The binder covers a largely helical surface of a LAGLIDADG domain-containing homing endonuclease from Caulerpa. Aromatic side chains and exposed glycines fill the middle of this patch, and loops bearing lysines and further aromatic residues border it. All structures and binding outcomes here are computational predictions, and none has been measured.

Target sequence: MDFKTRFQLVLNKFKKSPPQITTKYLYFLGGFLEGEGCLCVSIKNKQNKKIRVDPEFNICQHQKGIIHLIGFMFFFKTGGISFKTGSNATYVYKITNRKALKEKFIPYYKKYVFPFASQEKNQRFYIFQKIIDLFEQKVHLNKKGLAFQILPLVYEMSDNRKKTLKQLQDSVLIDY

Starting design, a 68-residue minibinder: MDREEKRESLRLWGILAHAVTEVPDGEAEVLEATSILTKPDGTRLRFIFIAVKKADETIEVDAERIEL

Predicted structure:
Amino acid sequence: MDFKTRFQLVLNKFKKSPPQITTKYLYFLGGFLEGEGCLCVSIKNKQNKKIRVDPEFNICQHQKGIIHLIGFMFFFKTGGISFKTGSNATYVYKITNRKALKEKFIPYYKKYVFPFASQEKNQRFYIFQKIIDLFEQKVHLNKKGLAFQILPLVYEMSDNRKKTLKQLQDSVLIDY
Amino acid sequence: MDREEKRESLRLWGILAHAVTEVPDGEAEVLEATSILTKPDGTRLRFIFIAVKKADETIEVDAERIEL
């Protein structure tokens, strides 16, 4: 299903109209993104499975804020809006495609958010951008690249450190 | 705009975006966020930011910055 059809289904579901994209509107969305957006990198490590690192941009919002998620989806012409499983009325807009993060999300953030955002948000963005660049160079397909180049950056971004960096690195190197 | 003006602008845009979410579906509203920024050199700027949420669920925005 192409993007245009997917987006029309979203508009129909929420009974919204497509936004008008202007420079001021993009700054308006930037203000919302600075407060509500997540530059996230998850580590997935299931028993008997290889460690996987998944960068993404997401915004979670109650249904009353869906209009801004629609705005981002329309502007980026990528990603998707889905219901957050287990929630009452929370929706999530996500971009997980690495090419889209590199070519669409990162340039937007640099122009409309970075010059205005807090130092903390921008430091997180800087690390996120480095991780995306390493994925584009396919560094993650090499065990040493994942363990020694990517995982230290992911660990620096992590707010919840149940495992040490060395434990994560050992898991990657043992899983051949 | 300098860094301080840019940061204040982003803050006001965020305030307006959140205010839009409180307008019920099908209702129209004109929302305004203003502030006065005083720089270290004594320059004073009034920021006037507007979001118009229409009944058809579209949003139009505008912004002005006025030296006092």
């Amino acid at each position: 299903m192409d993007f245009k059809t997917r987006f029309q289904l979203v508009l129909n579901k929420f009974k919204k109209s497509p936004p008008q994209i202007t420079t001021k509107y993009l700054y308006f969305l930037g203000g919302f993104l600075e407060g509500e957006g997540c530059l996230c990198v998850s580590i997935k490590n299931k028993q008997n499975k290889k460690i996987r690192v998944d960068p993404e941009f997401n915004i979670c919002q109650h249904q009353k804020g869906i209009i801004h998620l629609i705005g981002f989806m329309f502007f980026f012409k990528t990603g998707g809006i889905s219901f957050k499983t287990g929630s009452n009325a929370t929706y999530v807009y996500k971009i997980t495609n690495r090419k889209a993060l590199k070519e669409k999300f990162i340039p937007y953030y640099k122009k409309y958010v970075f010059p205005f955002a807090s130092q903390e948000k921008n430091q997180r963005f800087y690390i996120f951008q480095k991780i995306i660049d390493l994925f584009e160079q396919k560094v993650h397909l090499n065990k040493k690249g994942l363990a020694f180049q990517i995982l230290p950056l992911v660990y620096e971004m992590s707010d919840n450190r149940k495992k040490t960096l060395k434990q994560l690195q050992d898991s990657v190197l043992i899983d051949y | 705009m300098d860094r301080e003006e840019k940061r204040e602008s982003l803050r006001l845009w965020g305030i307006l975006a959140h205010a839009v979410t409180e307008v019920p579906d099908g209702e129209a509203e004109v929302l305004e966020a203003t502030s006065i920024l005083t720089k270290p050199d004594g320059t004073r700027l009034r920021f006037i930011f507007i979001a118009v949420k229409k009944a058809d669920e579209t949003i139009e925005v505008d912004a002005e910055r006025i030296e006092l």

The binder's first helix runs across the patch, from target Phe116 past Phe28 and Phe32 to His68 and Lys64. Its third strand lies alongside, facing target Lys16, Lys24, Tyr25 and Phe28. Every mutation is in the binder, and each mutant is built from and compared with the current lead, initially the starting design.

The mutant combining p.Lys6Leu, p.Ile15Glu and p.Asp62Glu underperforms the starting design in silico by a wide margin. In the lead, binder Lys6 rests against target Phe116, Asp62 forms a salt bridge with target Lys24, and Ile15 has no stable contact with the target. The mutant cannot be placed reliably, so its contacts are unknown and the loss cannot be assigned to any one mutation.

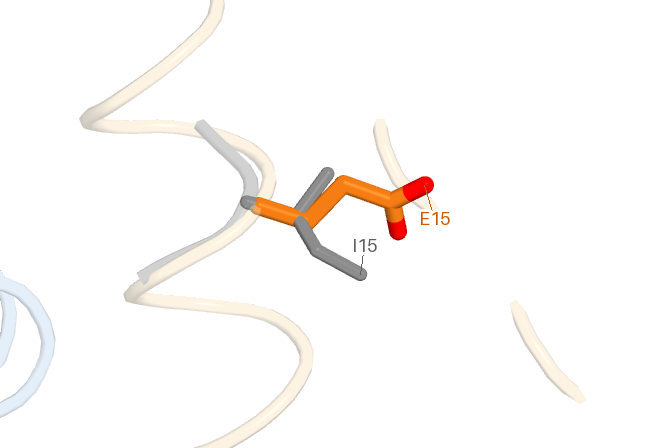
The p.Ile15Glu mutation laid onto the earlier pose, with the old side chain gray and the new one orange; target residues, blue in the close-ups, are too distant to be drawn here. Only one of the repeated predictions is pictured each time, with dashes for its possible hydrogen bonds; the text follows the consensus of the predictions, so the two can differ.

With p.Ala51Leu, the design greatly underperforms in silico. Binder Ala51, on the second strand, only grazes target Phe28, and the leucine version yields no dependable model of the complex. A larger side chain may crowd either that ring or the binder's neighboring residues.

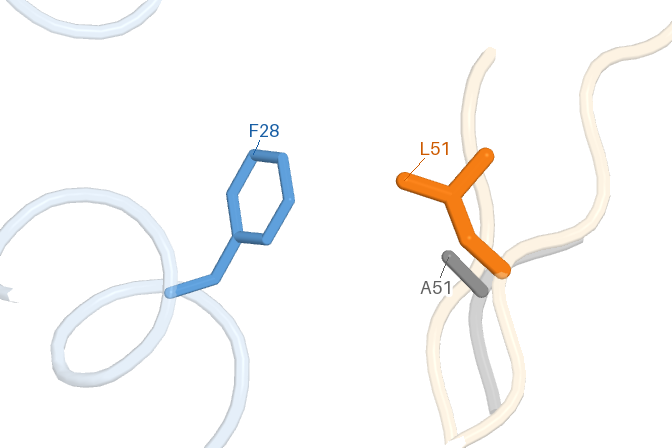
The p.Ala51Leu mutation beside target Phe28.

The p.Val61Leu mutant outperforms the starting design in silico and becomes the current lead. On the third strand, binder Leu61 meets the same target residues as the valine: Lys24, Tyr25 and Phe28. Its longer reach plausibly fills the space between the aromatic rings and the lysine's hydrocarbon stem more completely. Elsewhere, binder Arg7 gains contact with target Phe116.

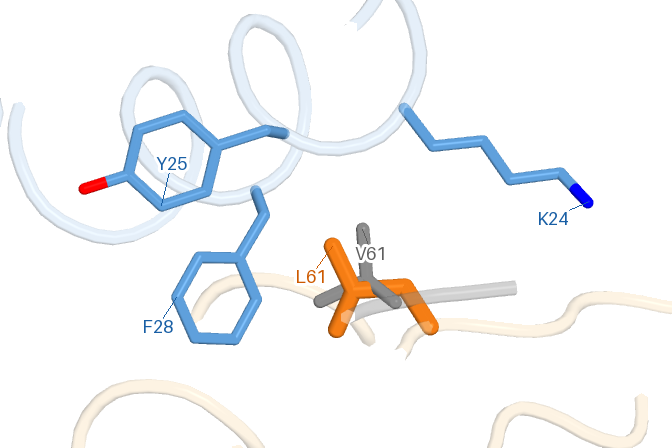
The p.Val61Leu mutation with target Lys24, Tyr25 and Phe28.

Together, p.Leu10Trp, p.Thr21Phe and p.Ala63Leu give a mutant that falls far short of the current lead in silico. In the lead, binder Leu10 lies against target Gly30, Gly31, Glu34, Phe116 and Ala117. Binder Thr21 meets target Lys64 and Gly65, while Ala63 brushes target Lys24. No credible binding arrangement emerges for the mutant. Each mutation adds bulk, so crowding is a reasonable inference, although its location is unresolved.

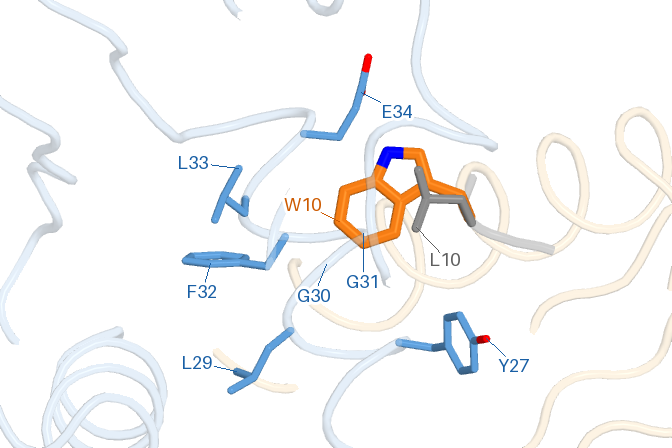
The p.Leu10Trp mutation laid onto the earlier pose, with the target stretch from Tyr27 to Glu34.

Introducing p.His18Gln yields a design that underperforms in silico. Like the histidine, binder Gln18 sits against target Phe32 and Glu36 and hydrogen bonds to Glu36, so the contacts do not explain the decline. A flat, rigid imidazole may suit the neighboring phenylalanine better than a flexible amide does.

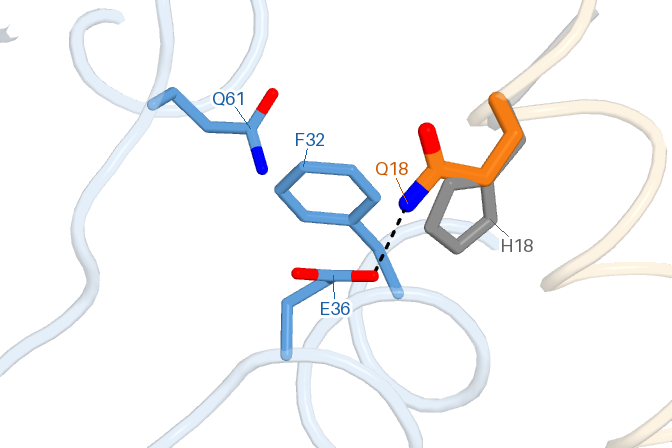
The p.His18Gln mutation with target Phe32, Glu36 and Gln61.

The p.Trp13Gln mutant underperforms heavily in silico. Binder Trp13 projects from the first helix onto target Lys24, Tyr27 and Phe28, and with glutamine there the binder's position becomes uncertain. The smaller, polar side chain probably cannot replace the broad surface that the indole presents to these residues.

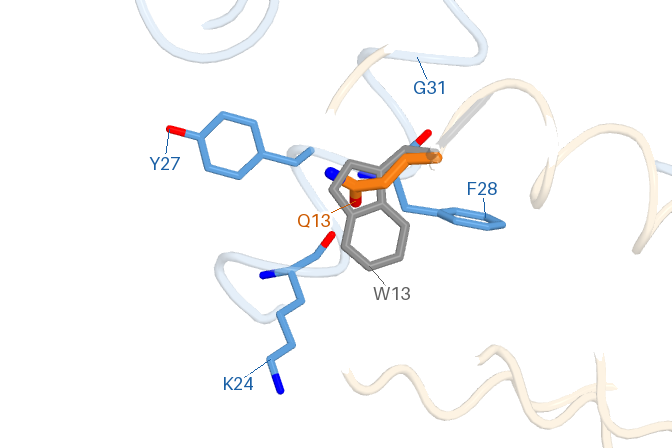
The p.Trp13Gln mutation with target Lys24, Tyr27, Phe28 and Gly31.

A mutant carrying p.Lys6Leu, p.Leu10Gly and p.Ala55Lys outperforms the current lead in silico, and all three mutations are carried forward alongside Leu61. Binder residue 6 trades contact with target Phe116 for contact with Pro115, a nonpolar partner suited to leucine. Binder Gly10 gives up the leucine's extensive contacts and only skims target Gly31 and Phe116. Loop residue 55 has no persistent target contact before or after. Removing bulk at position 10 may let the helix settle more comfortably, but no mutation is isolated here. Since p.Lys6Leu also appears in the first mutant, it is evidently tolerable in at least one setting.

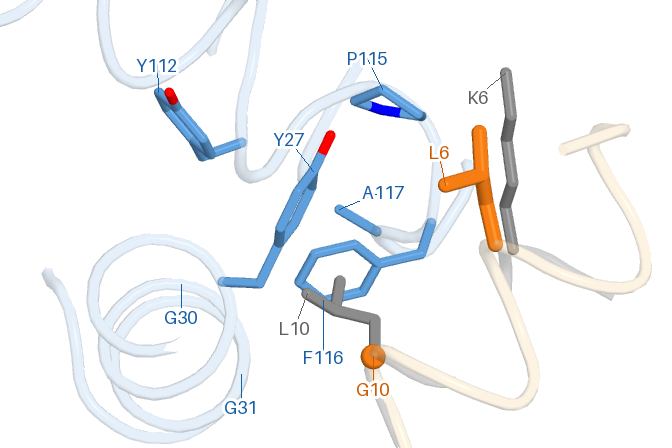
The p.Leu10Gly and p.Lys6Leu mutations with target residues including Gly30, Gly31, Pro115 and Phe116.

The combination of p.Arg3Glu, p.Arg7Met and p.Asp62Ile underperforms the new lead in silico. Binder Arg3 hydrogen bonds to the backbone of target Pro115, whereas Glu3 has no lasting contact. Binder Met7 preserves the arginine's contact with target Phe116. Binder Asp62, by now only marginally in touch with target Lys24, gives way to an isoleucine that does not engage the target. Glutamate cannot donate a hydrogen bond to a backbone carbonyl, which may account for part of the decline.

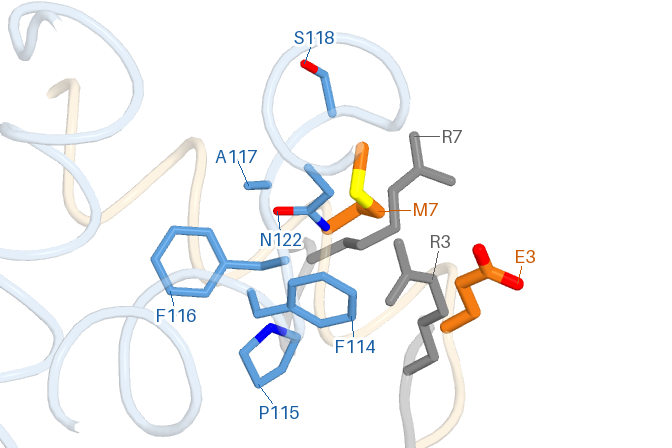
The p.Arg7Met and p.Arg3Glu mutations with target Phe114 through Ser118 and Asn122.

When p.Arg7Tyr, p.Gly14Ser and p.Leu61Asp are combined, the mutant underperforms severely in silico. In the lead, binder Arg7 leans on target Phe116, Gly14 just reaches target Gly31 and Phe32, and Leu61 occupies the site formed by target Lys24, Tyr25 and Phe28. The modelling finds no trustworthy placement for the mutant. Burying a carboxylate beside aromatic rings is a likely cost, though the other mutations may contribute.

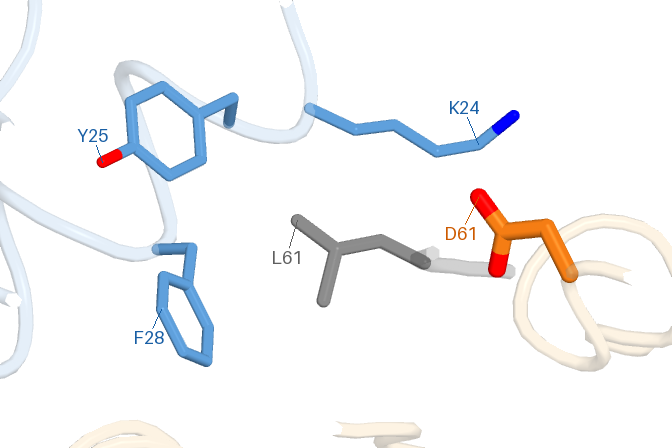
The p.Leu61Asp mutation laid onto the earlier pose, with target Lys24, Tyr25 and Phe28.

For p.Trp13Val, the outcome in silico is a large drop. The binder's indole is removed from target Lys24, Tyr27 and Phe28, and no well-defined complex is predicted. Valine is nonpolar yet fares poorly, as glutamine does, which suggests that this site needs size or aromatic character beyond simple hydrophobicity.

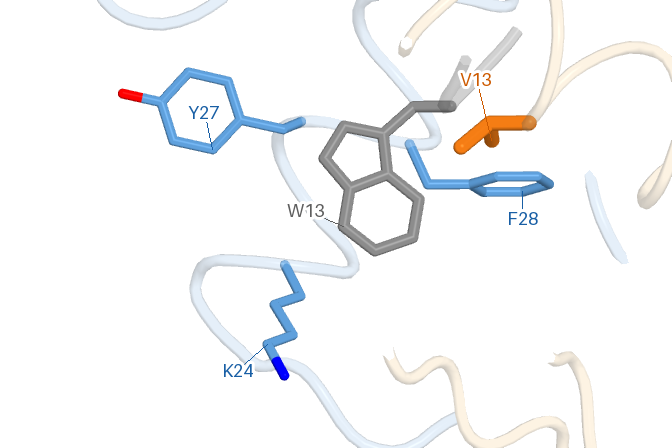
The p.Trp13Val mutation with target Lys24, Tyr27 and Phe28.

The mutant with p.Arg3Asn, p.Arg7Lys and p.Gly14Trp substantially underperforms in silico. Binder Asn3 loses the hydrogen bond to target Pro115 and keeps only a faint contact. Binder Lys7 stays on target Phe116 and adds a hydrogen bond to the backbone of Ala117. Binder Trp14 spreads over target Gly31, Phe32, Gly35 and Glu36, where glycine made only glancing contact, while binder Ala17 loses its packing against target His68. The indole may wedge the helices apart, so that the new contacts come at the expense of the existing fit.

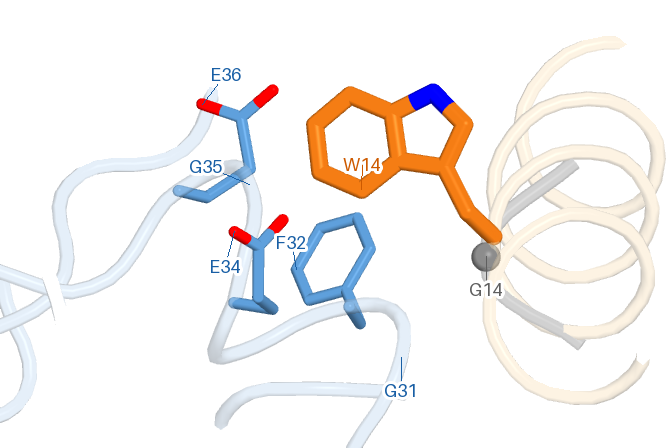
The p.Gly14Trp mutation with target Gly31, Phe32, Glu34, Gly35 and Glu36.

Combining p.Thr21Asn, p.Ile59Val and p.Ala63Phe leaves the design far behind the current lead in silico. Binder Asn21 hydrogen bonds to target His68 in place of the threonine's contacts with Lys64 and Gly65. The shorter binder Val59 no longer reaches target Phe28 and Ile67, while Phe63 settles against target Lys24, which alanine scarcely met. The gains apparently fail to offset the lost packing, but the individual effects cannot be separated.

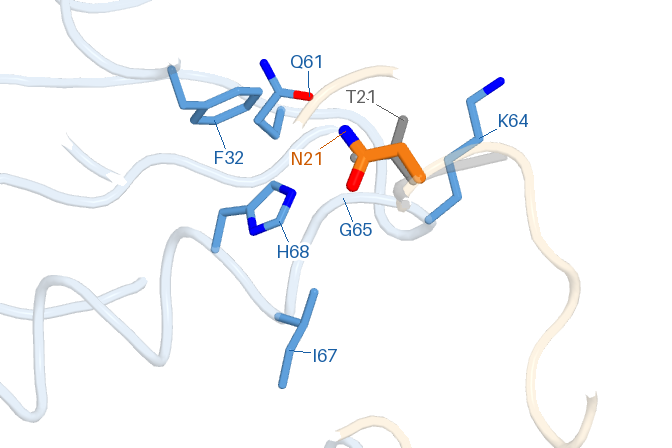
The p.Thr21Asn mutation with target residues including Lys64, Gly65, Ile67 and His68.

On its own, p.Leu61Glu causes the design to underperform sharply in silico. The binder leucine's fit against target Lys24, Tyr25 and Phe28 gives way to a complex that cannot be modelled with confidence. Although a lysine is nearby, the site appears to behave as a hydrophobic one, consistent with the results for valine, leucine and the aspartate-containing mutant.

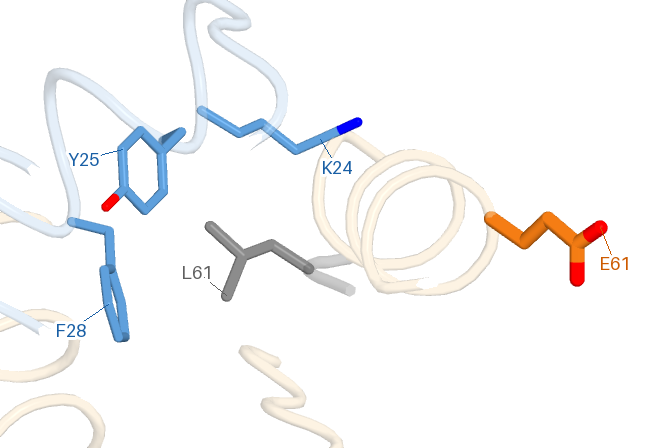
The p.Leu61Glu mutation laid onto the earlier pose, with target Lys24, Tyr25 and Phe28.

The p.Ala17Met, p.Thr21Glu and p.Ala63Glu mutant underperforms in silico to a large degree. In the lead, binder Ala17 nestles against target Phe28, Phe32 and His68, and its backbone hydrogen bonds to His68. Binder Thr21 adjoins target Lys64 and Gly65, and Ala63 lies at the edge of target Lys24. Both glutamates are introduced near lysines, yet no reliable arrangement results. Methionine may be too large for the alanine's niche, although this mutant does not isolate that effect.

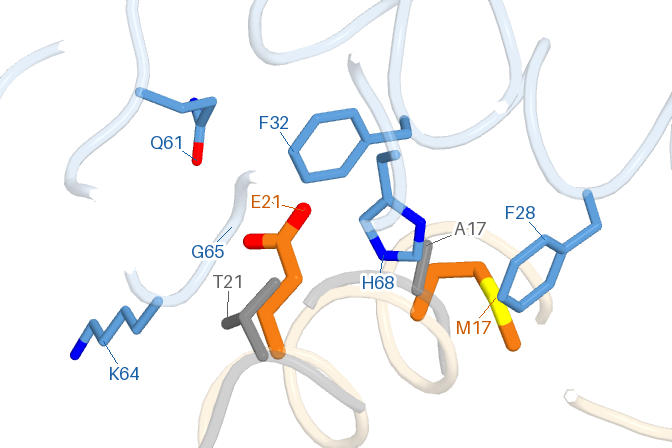
The p.Ala17Met and p.Thr21Glu mutations laid onto the earlier pose, with target residues including Phe28, Phe32, Lys64 and His68.

With p.Arg3Ile, p.Trp13Ile and p.Asp62Glu, performance in silico drops steeply. These alter the binder side chains that hydrogen bond to target Pro115, cover target Lys24, Tyr27 and Phe28, and graze target Lys24, respectively. The mutant's contacts are undetermined because its placement is uncertain. Given the single mutants at position 13, losing the tryptophan could be sufficient to explain the result.

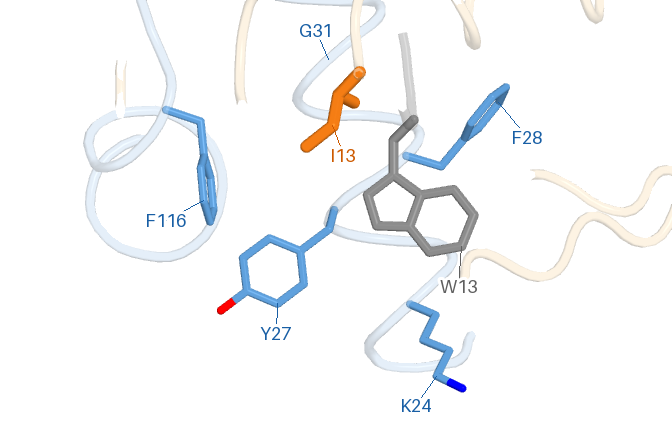
The p.Trp13Ile mutation with target Lys24, Tyr27, Phe28, Gly31 and Phe116.

The p.Leu6Ile mutant roughly matches the current lead in silico and is not carried forward. Binder Ile6 keeps the leucine's contact with target Pro115 and adds Phe116. Elsewhere, binder Leu16 and Val20 pick up contact with target Phe28, and binder Asp56 forms a backbone hydrogen bond with target Ser17. These additions bring no clear predicted benefit, and the position seems to accept either branched side chain.

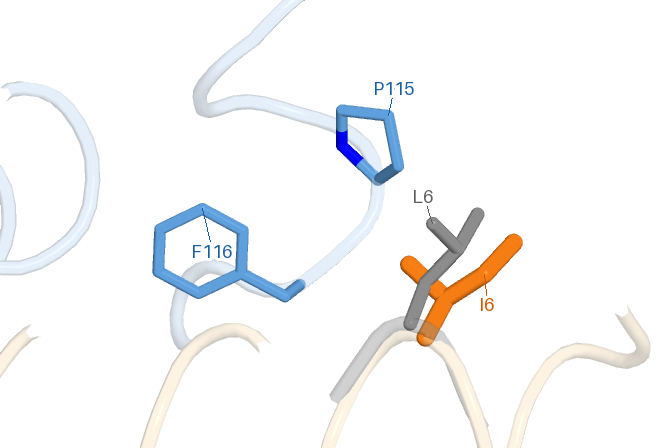
The p.Leu6Ile mutation with target Pro115 and Phe116.

Introducing p.Ala17Lys produces a mutant that underperforms by a large margin in silico. Binder Lys17 still meets target Phe28, Phe32 and His68, but it hydrogen bonds to target Gln61 instead of making the alanine's backbone bond to His68. The binder shifts, its Arg7 leaves target Phe116, and its His18 loses both target Phe32 and the hydrogen bond to Glu36. Together with the methionine-containing mutant, this suggests that a long side chain here disturbs the seating of the whole helix.

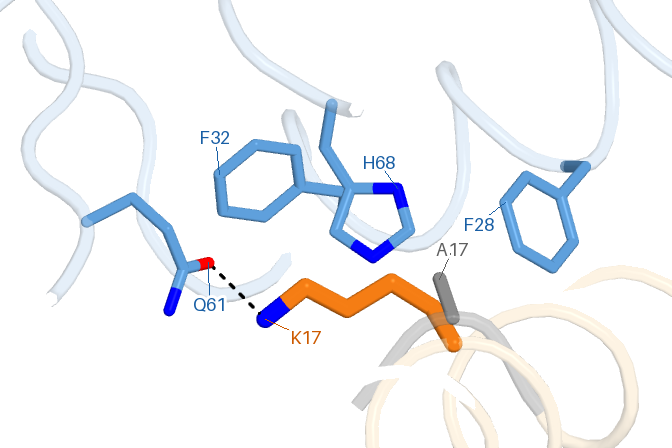
The p.Ala17Lys mutation with target Phe28, Phe32, Gln61 and His68.

The best design overall carries p.Lys6Leu, p.Leu10Gly, p.Ala55Lys and p.Val61Leu. It greatly outperforms the starting design in silico, and its interface is predicted with confidence.

Final sequence: MDREELRESGRLWGILAHAVTEVPDGEAEVLEATSILTKPDGTRLRFIFIAVKKKDETIELDAERIEL

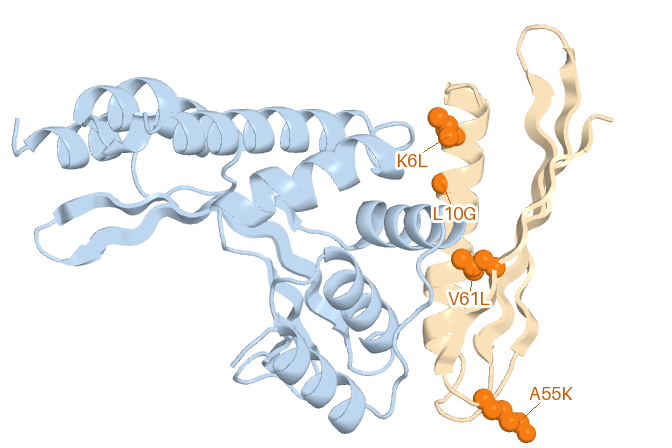
The whole final complex, with the target pale blue, the binder pale orange and the side chains that differ from the start as orange spheres.

The predictions favor a binder that surrounds target Phe28 with closely fitted nonpolar side chains. Binder position 13 calls for tryptophan against target Lys24, Tyr27 and Phe28. Position 61 prefers leucine to valine and does poorly with an acid. Position 17 is best served by a small alanine beside target Phe32 and His68, and position 18 favors histidine over glutamine for the contact with target Glu36.

Evidence from combined mutations is less certain. It supports keeping binder Ile59 against target Phe28 and Ile67, Thr21 against target Lys64 and Gly65, and glycine at positions 10 and 14, facing target Gly31. At the target's Pro115 and Phe116 loop, it favors binder Arg3 as a hydrogen bond donor, with leucine or isoleucine at position 6. Salt bridges from binder Glu22 to target Lys64, and from binder Asp25 and Glu57 to target Lys16, persist at the rim but are not tested by mutation.

The changes to avoid, according to these predictions, are shrinking binder Trp13, placing charge at positions 17 or 61, and adding bulk at position 51 or where the binder's helix lies close to the target. Extra contacts do not by themselves improve predicted binding, and they can displace the ones that hold the helix in place.